The binder covers a surface of 3,4-dihydroxy-2-butanone 4-phosphate synthase from Candida albicans that is built mostly of loops, with a few residues from strands. This surface offers aromatic and aliphatic side chains, open backbone groups and scattered charges. The binder is a helical minibinder of 66 residues. All structures and outcomes here are computed predictions, and none has been tested in the laboratory.

Target sequence: TNIFTPIEEALEAYKNGEFLIVMDDEDRENEGDLIMAAELITQEKMAFLVRYSSGYVCVPLSEERANQLELPPMLANRSDRHGTAYTITCDFAEGTTTGISAHDRALTTRSLANPNSKPQDFIKPGHILPLRAVPGLLKKRRGHTEAAVQLSTLAGLQPAGVICELVRDEDGLMMRLDDCIQFGKKHGIKIININQLVEYISK

Starting binder sequence: SAFEALLEELRRAENLEDFVMRLLDFIYDQQQAGNTDRLLDQVAEVRRRMEAKIGARQARRFFDNL

Predicted complex (target, then binder):
């Protein structure tokens, strides 16, 4: 039985606000991220994400979205073609307290996706780490950052995702493919890999 | 100094993703204070120490985004 969900089915789930497990198909140890659309994250979904991940919550943004929010690369580059880039961390100001709770991080994440948010709506630094995706996304770089923005765009959503690496609950080590399969089955979460998605967009 | 504290945090770090967020905060704070003269040298020293801790290949993965 093929453990990877067909991309069209995965996109339908993603569009409806479900997480996907996205496996790296690079030459690493088959680590997986939980990814969902940033605009659809809830307090409950963020709590789930933090419960089962490293807690290092990143929000991939398209270059255009990051520029609109005045989130440049952390260090100056000679060109925007230098790849995926960290920005300064942030918290949405209105409606948050410490910035670190599931409620606050979900609000910050949704606000980064919200096209009406303004740069001054965010406190810097904070507890969410925006990532600038490479223009061209998966056609240019086969990373989870680009995959998240790609999935959001294909689903007709704002060009922002939320990602965090899955860790095993019992020892805190990174989940590998077999762990991710069991986790997905247990929680009803579909699994795809980056190569599948690259092939899909190449059609 | 703030930089010496950052290096001690790296030495003790078990979760390097958490440390990277701390490094980004440090960079931002230095930029906001106008303390940019040594910033590139400081980032280079952090990279060198991270390379010593986890090897150049793994350190490059963190620093490629920086």
């Amino acid at each position: 039985t093929n453990i990877f969900t067909p991309i069209e089915e995965a996109l339908e789930a993603y569009k409806n606000g479900e997480f996907l497990i996205v496996m790296d198909d690079e030459d690493r140890e088959n680590e997986g991220d939980l990814i969902m659309a940033a605009e659809l994250i809830t307090q409950e979904k963020m709590a789930f994400l933090v419960r089962y991940s490293s807690g290092y919550v990143c929000v991939p943004l398209s270059e255009e979205r990051a520029n609109q929010l005045e989130l440049p690369p952390m260090l100056a580059n000679r060109s925007d073609r230098h790849g995926t880039a960290y920005t300064i961390t942030c918290d949405f100001a209105e409606g948050t307290t410490t910035g670190i709770s599931a409620h606050d991080r979900a609000l910050t994440t949704r606000s980064l996706a919200n096209p009406n948010s303004k740069p001054q709506d965010f406190i810097k630094p904070g507890h969410i780490l925006p990532l600038r995706a490479v223009p061209g996304l998966l056609k240019k770089r086969r990373g989870h950052t680009e995959a998240a923005v790609q999935l959001s765009t294909l689903a007709g959503l704002q060009p922002a995702g939320v990602i965090c690496e899955l860790v095993r609950d019992e020892d805190g080590l990174m989940m590998r493919l077999d762990d991710c399969i069991q986790f997905g089955k247990k929680h009803g979460i579909k699994i795809i890999n980056i190569n599948q998605l690259v092939e899909y967009i190449s059609k | 100094s703030a930089f010496e504290a950052l290096l001690e945090e790296l030495r003790r770090a078990e979760n390097l993703e958490d440390f990277v967020m701390r490094l980004l905060d440090f960079i931002y704070d230095q930029q906001q204070a106008g303390n940019t003269d040594r910033l590139l040298d400081q980032v280079a020293e952090v990279r060198r120490r991270m390379e010593a801790k986890i090897g150049a290949r793994q350190a490059r993965r963190f620093f490629d985004n920086l």

At the start, binder helix 2 supplies most of the interface, reaching from target Tyr56 to Met74 and Pro125, while the binder's C-terminal end lies against target Met74, Leu75 and Tyr86. Each variant is made from the working design, the best binder so far, and its changes are kept only if it ranks higher.

Problem: What happens on changing valine 20 to phenylalanine, glutamate 51 to alanine and asparagine 65 to leucine?

Solution: The variant ranks about the same, so nothing is kept. In helix 2, Phe20 rests against target Tyr56 and Tyr86, where valine only grazes Tyr56. In helix 4, Leu65 trades target Ala85 for Thr84 and Leu131 and keeps the backbone hydrogen bond to Tyr86. Position 51 is off the interface. The added packing brings no net gain.

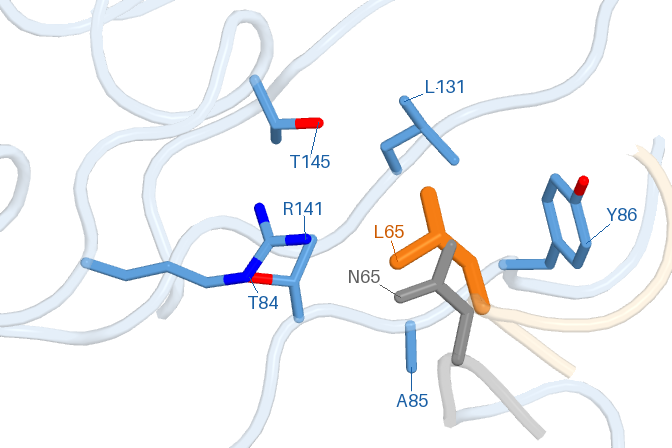
Asparagine 65 to leucine beside target Thr84, Tyr86 and Leu131, with the old side chain gray, the new one orange and target residues blue. Here and below, any dashes link polar atoms that lie close in one sampled model; some don't hold up in repeat predictions, and the text doesn't count them.

Problem: What about leucine 24 to tyrosine, arginine 57 to tryptophan and leucine 66 to isoleucine?

Solution: The variant ranks far worse and cannot be placed reliably on the target. In the working design, Leu24 sits among target Met74, Tyr86 and Leu129, Leu66 covers Met74 and Leu75, and Arg57 has no lasting partner. Tyrosine may be too large or polar for the site around position 24, though no change is isolated.

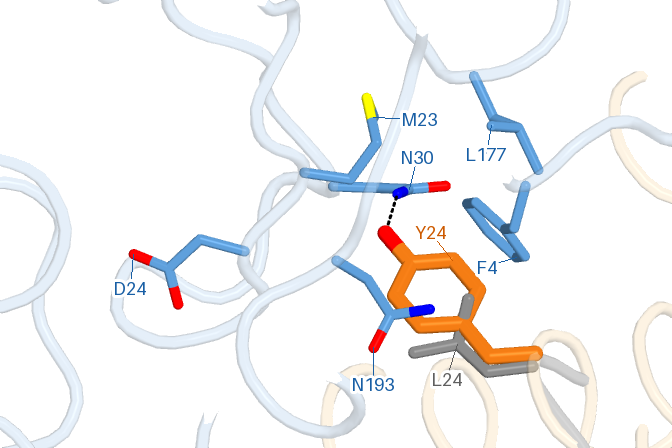
Leucine 24 to tyrosine, with the old binder overlaid on the new pose near target Phe4, Met23 and Leu177.

Problem: How does the design respond to aspartate 18 to methionine, methionine 21 to leucine and glutamine 58 to lysine?

Solution: It ranks lower. Met21 of helix 2 reaches target Thr89 and His127, whereas Leu21 meets Tyr56 instead. Met18 finds no partner, and Lys58 only brushes target Met174. Despite new contacts elsewhere, binder Asp25 and Leu66 lose their packing. A branched leucine may lack methionine's reach.

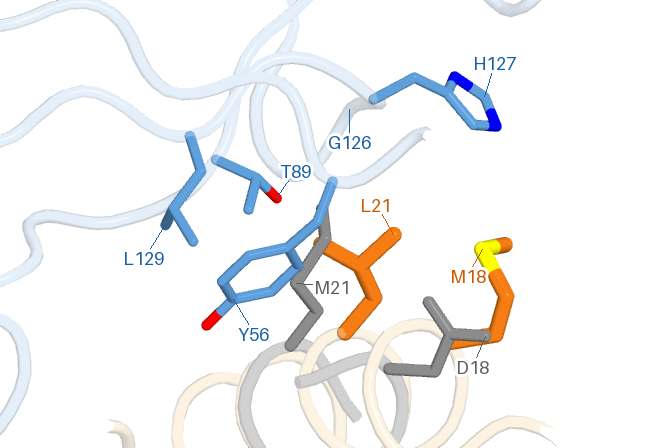
Methionine 21 to leucine and aspartate 18 to methionine, with target Tyr56, Thr89 and His127.

Problem: What follows from aspartate 18 to valine, tyrosine 28 to leucine and asparagine 65 to leucine?

Solution: The set is predicted to impair binding severely, leaving no dependable pose. Tyr28 of helix 2 normally spreads over target Ile88, Lys124 and Pro125. Since Asp18 makes no steady contact and Leu65 is tolerated in the first variant, losing the broad aromatic ring is the likeliest cause.

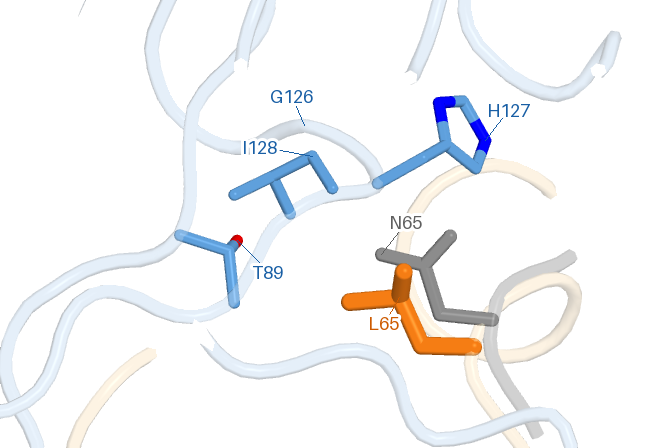
Asparagine 65 to leucine, with the old binder overlaid on the new pose near target Thr89 and His127.

Problem: Where do leucine 24 to tyrosine, tyrosine 28 to phenylalanine and arginine 57 to phenylalanine leave the design?

Solution: It ranks far lower, and its placement is uncertain. Tyr24 again replaces a leucine set among hydrophobic target residues, which strengthens the suspicion of crowding. However, both Tyr24 variants also put a ring at position 57, and this one removes the Tyr28 hydroxyl.

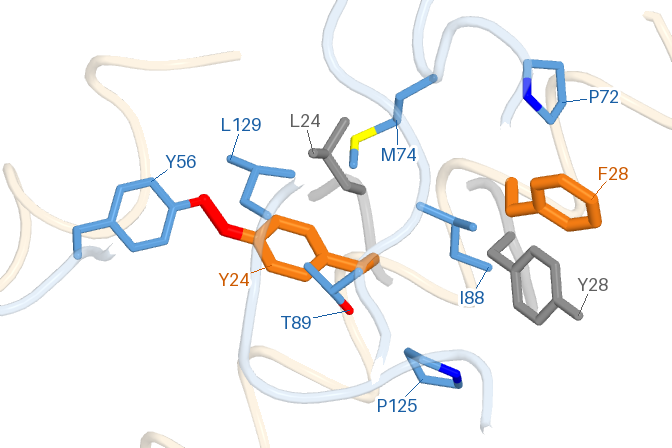
Leucine 24 to tyrosine and tyrosine 28 to phenylalanine, with target Met74, Ile88, Pro125 and Leu129.

Problem: What is the effect of asparagine 15 to histidine, arginine 57 to threonine and arginine 61 to tryptophan?

Solution: The changes are predicted to destabilize the complex, and no trustworthy pose emerges. Neither Asn15, in a loop, nor the helix 4 arginines touch the target steadily, so the contacts do not explain the result.

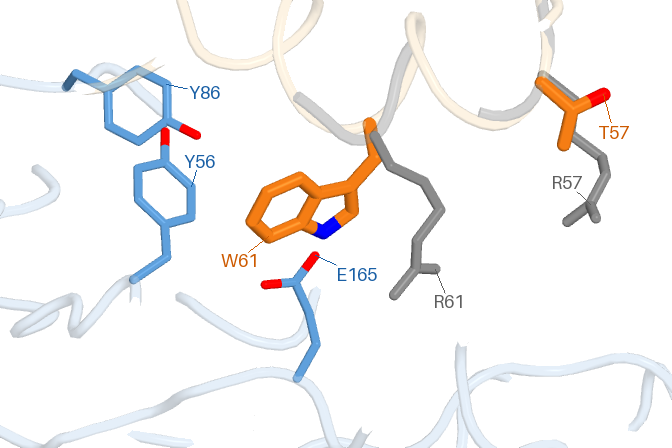
Arginine 61 to tryptophan and arginine 57 to threonine, with the old binder overlaid on the new pose near target Tyr56, Tyr86 and Glu165.

Problem: How do valine 20 to phenylalanine, aspartate 29 to alanine and glutamine 31 to arginine fare?

Solution: They are predicted to improve binding, and all three helix 2 changes enter the working design. Phe20 again lies against target Tyr56 and Tyr86. Arg31 skims target Met74 and Leu75, giving up glutamine's hydrogen bond to the Met74 backbone, and position 29 stays out of contact. Aromatic packing may help, but Phe20 also appears in the neutral first variant, so the credit belongs to the set.

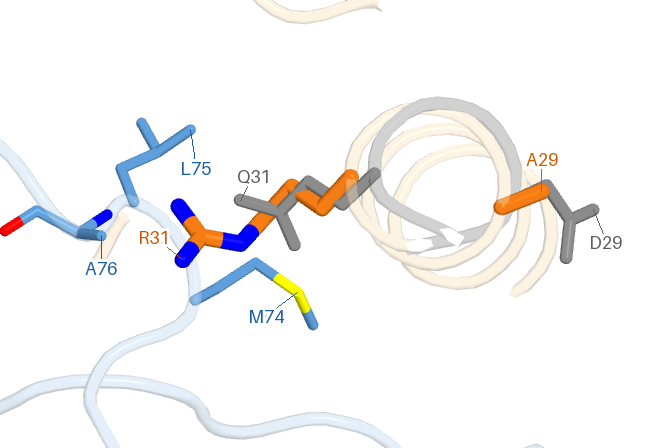
Glutamine 31 to arginine and aspartate 29 to alanine, with target Met74, Leu75 and Ala76.

Problem: What comes of methionine 21 to phenylalanine, glutamate 45 to threonine and asparagine 65 to arginine?

Solution: The rank is essentially unchanged, and the working design stands. Phe21 keeps target Tyr56 and exchanges Thr89 for His127 and Leu129, suggesting room for a ring. Arg65 loses a hydrogen bond to target Arg78 but packs as asparagine does and retains the backbone bond to Tyr86. Position 45 is away from the interface.

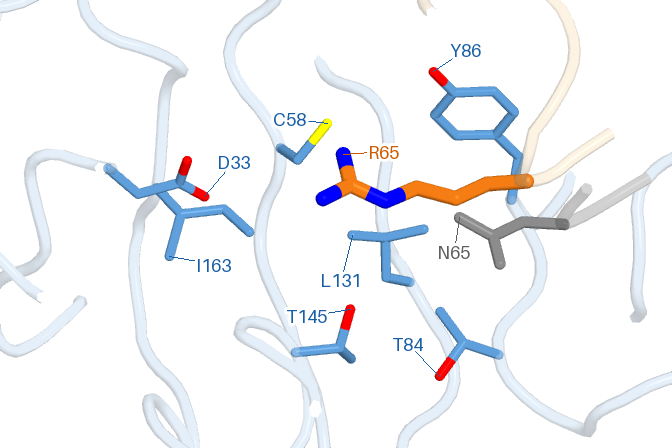
Asparagine 65 to arginine, with target Thr84, Tyr86 and Leu131.

Problem: What if the changes are glutamate 17 to tryptophan, arginine 31 to methionine and leucine 66 to tryptophan?

Solution: They are predicted to destabilize the complex greatly, and the binder has no settled position. Beforehand, Glu17 leans on target Tyr56, Arg31 makes only light contact, and Leu66 fits against target Met74, Leu75 and Tyr86. Either tryptophan could be too bulky for its site.

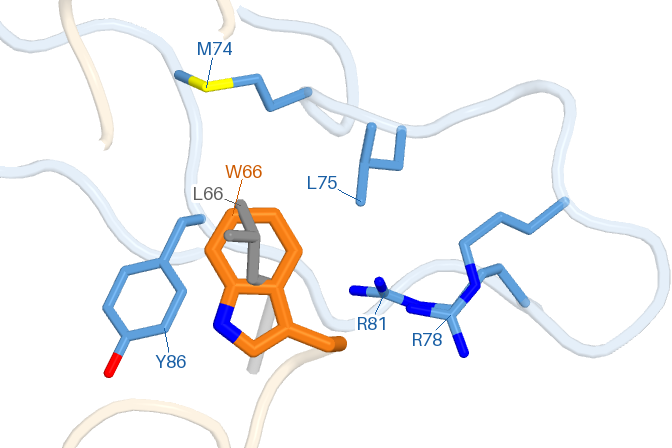
Leucine 66 to tryptophan, with target Met74, Leu75 and Tyr86.

Problem: How does a variant with threonine 36 to valine, valine 43 to alanine and asparagine 65 to arginine compare?

Solution: It ranks far worse, with no reliable pose. Thr36 has no steady partner, and Arg65 is tolerated in an earlier variant. Suspicion therefore falls on position 43 in helix 3, where valine touches target Leu75 and alanine may be too small to do so.

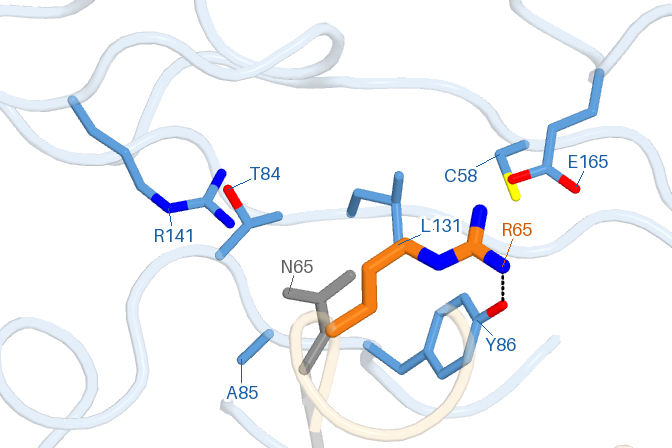
Asparagine 65 to arginine, with target Tyr86, Leu131 and Arg141.

Problem: What results from glutamate 9 to arginine, asparagine 65 to arginine and leucine 66 to phenylalanine?

Solution: The combination is predicted to impair binding. Arg65 gains a salt bridge with target Asp33, but its backbone pairing shifts from Tyr86 to Ala85. Phe66 trades target Met74 for Arg78, and Arg9 in helix 1 stays out of contact. Binder Glu17 and Ile27 lose target Tyr56 and Leu75, respectively. The new polar contacts apparently do not repay the disturbed packing.

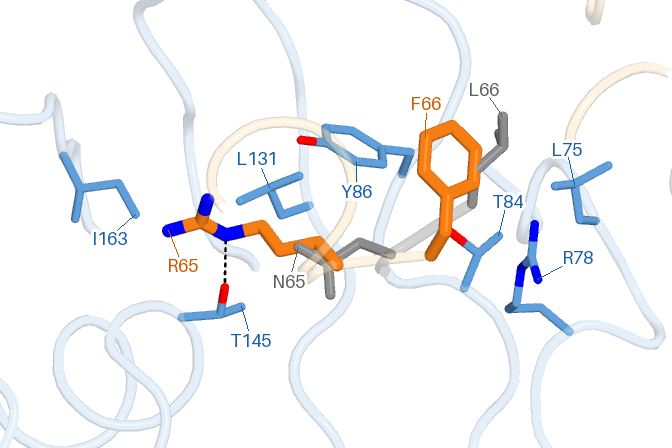
Asparagine 65 to arginine and leucine 66 to phenylalanine, with target Leu75, Arg78 and Tyr86.

Problem: What do aspartate 25 to threonine, phenylalanine 26 to tyrosine and asparagine 65 to arginine do?

Solution: The variant ranks about level and is not kept. Thr25 in helix 2 touches target Pro125 more lightly than aspartate, Tyr26 has no partner, and Arg65 preserves the backbone bond to target Tyr86. A new salt bridge from binder Asp64 to target Arg141 may offset packing lost by binder Leu24 and Leu66.

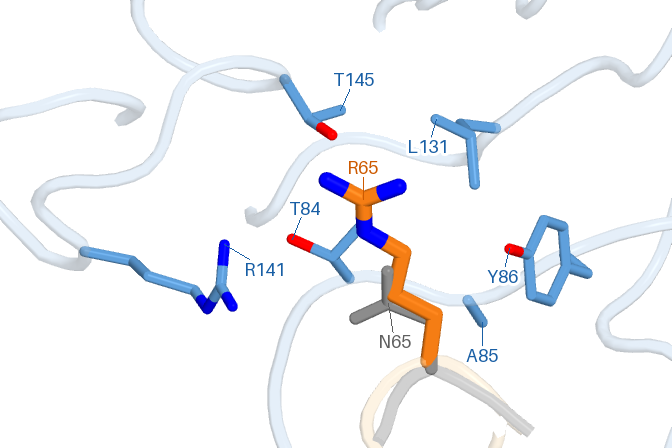
Asparagine 65 to arginine, with target Thr84, Ala85 and Tyr86.

Problem: What happens with arginine 31 to tryptophan, arginine 61 to phenylalanine and leucine 66 to isoleucine?

Solution: The variant ranks far lower, and its pose is unresolved. In the working design, Arg61 forms a salt bridge with target Glu165, which phenylalanine cannot make. Isoleucine branches nearer the backbone than Leu66 and may fit target Met74 and Leu75 poorly, while Trp31 could crowd the same pair.

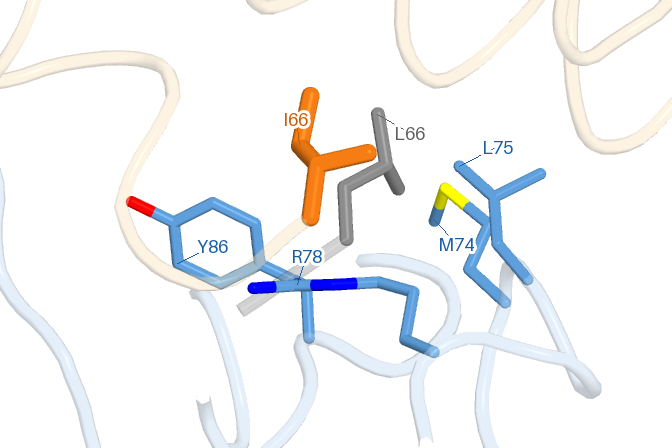
Leucine 66 to isoleucine, with target Met74, Leu75 and Tyr86.

Problem: How do methionine 21 to leucine, aspartate 25 to threonine and asparagine 65 to arginine act together?

Solution: The variant ranks worse. Leu21 swaps target Thr89 for Leu129, Thr25 only grazes Pro125, and binder Leu66 loses Met74, although Arg65 pairs with target Asp33. Thr25 and Arg65 occur together in a neutral variant, so Leu21 is again the probable liability.

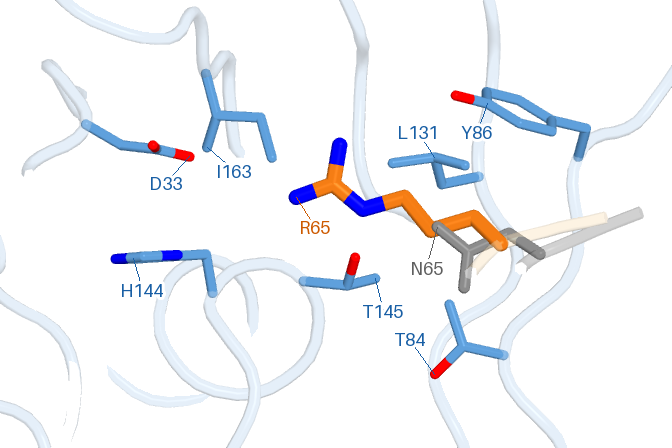
Asparagine 65 to arginine, with target Asp33, Tyr86 and Leu131.

Problem: What about leucine 16 to proline, arginine 38 to asparagine and alanine 56 to glutamate?

Solution: The variant ranks slightly higher and becomes the working design. These positions, in helices 2, 3 and 4, make no steady target contact before or after, so the interface offers no explanation. Proline often suits the start of a helix, and an effect on the binder's own fold is possible.

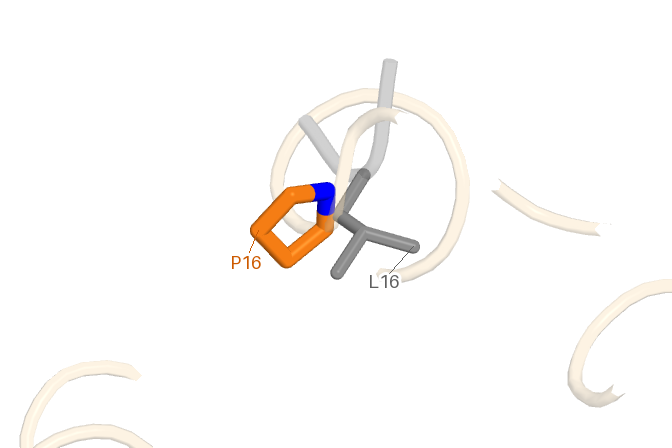
Leucine 16 to proline, with no target residue near enough to draw.

Problem: How does the design take phenylalanine 20 to valine, methionine 21 to asparagine and valine 43 to phenylalanine?

Solution: The set is predicted to impair binding sharply, and the binder's placement becomes unreliable. In the working design, Phe20 rests on target Tyr86, Met21 lies among target Tyr56, Thr89, His127 and Leu129, and Val43 meets target Leu75. Valine and the short, polar asparagine probably leave gaps along helix 2, while a ring at position 43 may crowd its site, but these effects cannot be separated.

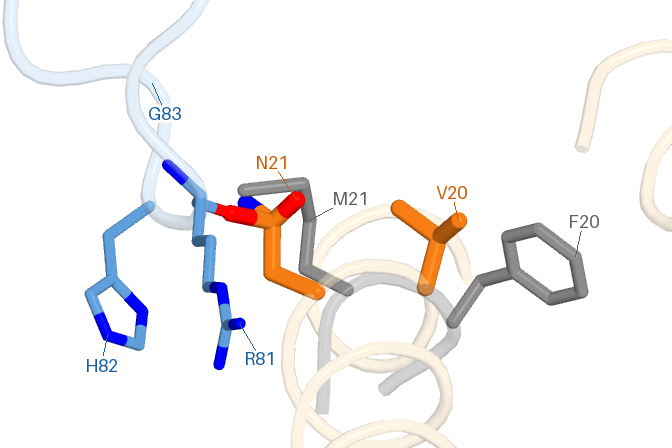
Methionine 21 to asparagine and phenylalanine 20 to valine, with the old binder overlaid on the new pose near target Arg81, His82 and Gly83.

Problem: What follows from leucine 23 to phenylalanine, aspartate 25 to threonine and asparagine 65 to leucine?

Solution: The changes are predicted to stabilize the complex greatly, and all are kept. Leu65 gives up a hydrogen bond to target Arg141 but retains the backbone bond to Tyr86 and sets a nonpolar side chain against Thr84, Tyr86 and Leu131. Thr25 stays on target Pro125, Phe23 has no steady target contact, and some packing on target Leu75 disappears. The contacts do not account for so large a gain. Leu65 and Thr25 both occur in earlier variants that bring no benefit, so Phe23 may adjust the helical bundle, or the changes may depend on one another.

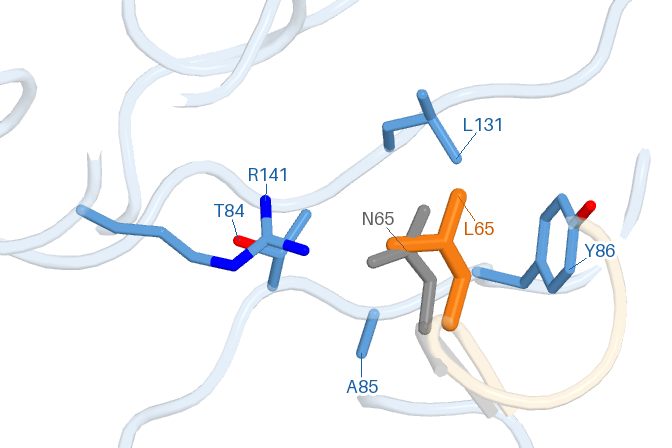
Asparagine 65 to leucine, with target Thr84, Tyr86, Leu131 and Arg141.

This variant is the best overall and ranks far better than the start, with a moderately confident predicted interface.

Final binder sequence: SAFEALLEELRRAENPEDFFMRFLTFIYAQRQAGNTDNLLDQVAEVRRRMEAKIGERQARRFFDLL

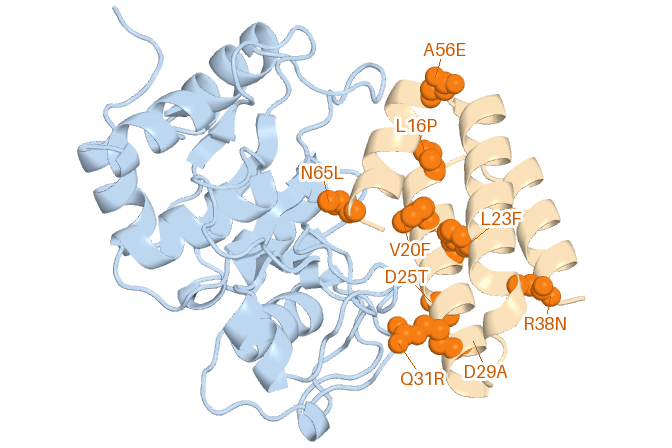
The whole final complex, with the target pale blue, the binder pale orange and side chains that differ from the start as orange spheres.

For this target, the predictions favor a largely hydrophobic face on binder helix 2. That means an aromatic ring at position 20 against target Tyr86, methionine or perhaps phenylalanine at 21 toward His127 and Leu129, leucine at 24 against Met74 and Tyr86, and tyrosine at 28 across Ile88, Lys124 and Pro125. At the C-terminus, they favor leucines at 65 and 66, with the backbone of 65 bonded to target Tyr86. Arginines complete the final model: binder Arg31 bonds to the backbone of target Pro73 and Met74, binder Arg57 pairs with target Glu29, and binder Arg61 with target Glu31 and Glu165.

The predictions disfavor variants carrying leucine or asparagine at 21, tyrosine at 24, replacements for Tyr28, Val43 or Leu66, or aromatic rings at 57 and 61. Arginine at 65 shows no advantage even when it adds a salt bridge. Because the changes come in groups, each preference is an inference, but together they favor preserving the fit of the nonpolar contacts while also exploring positions outside the interface.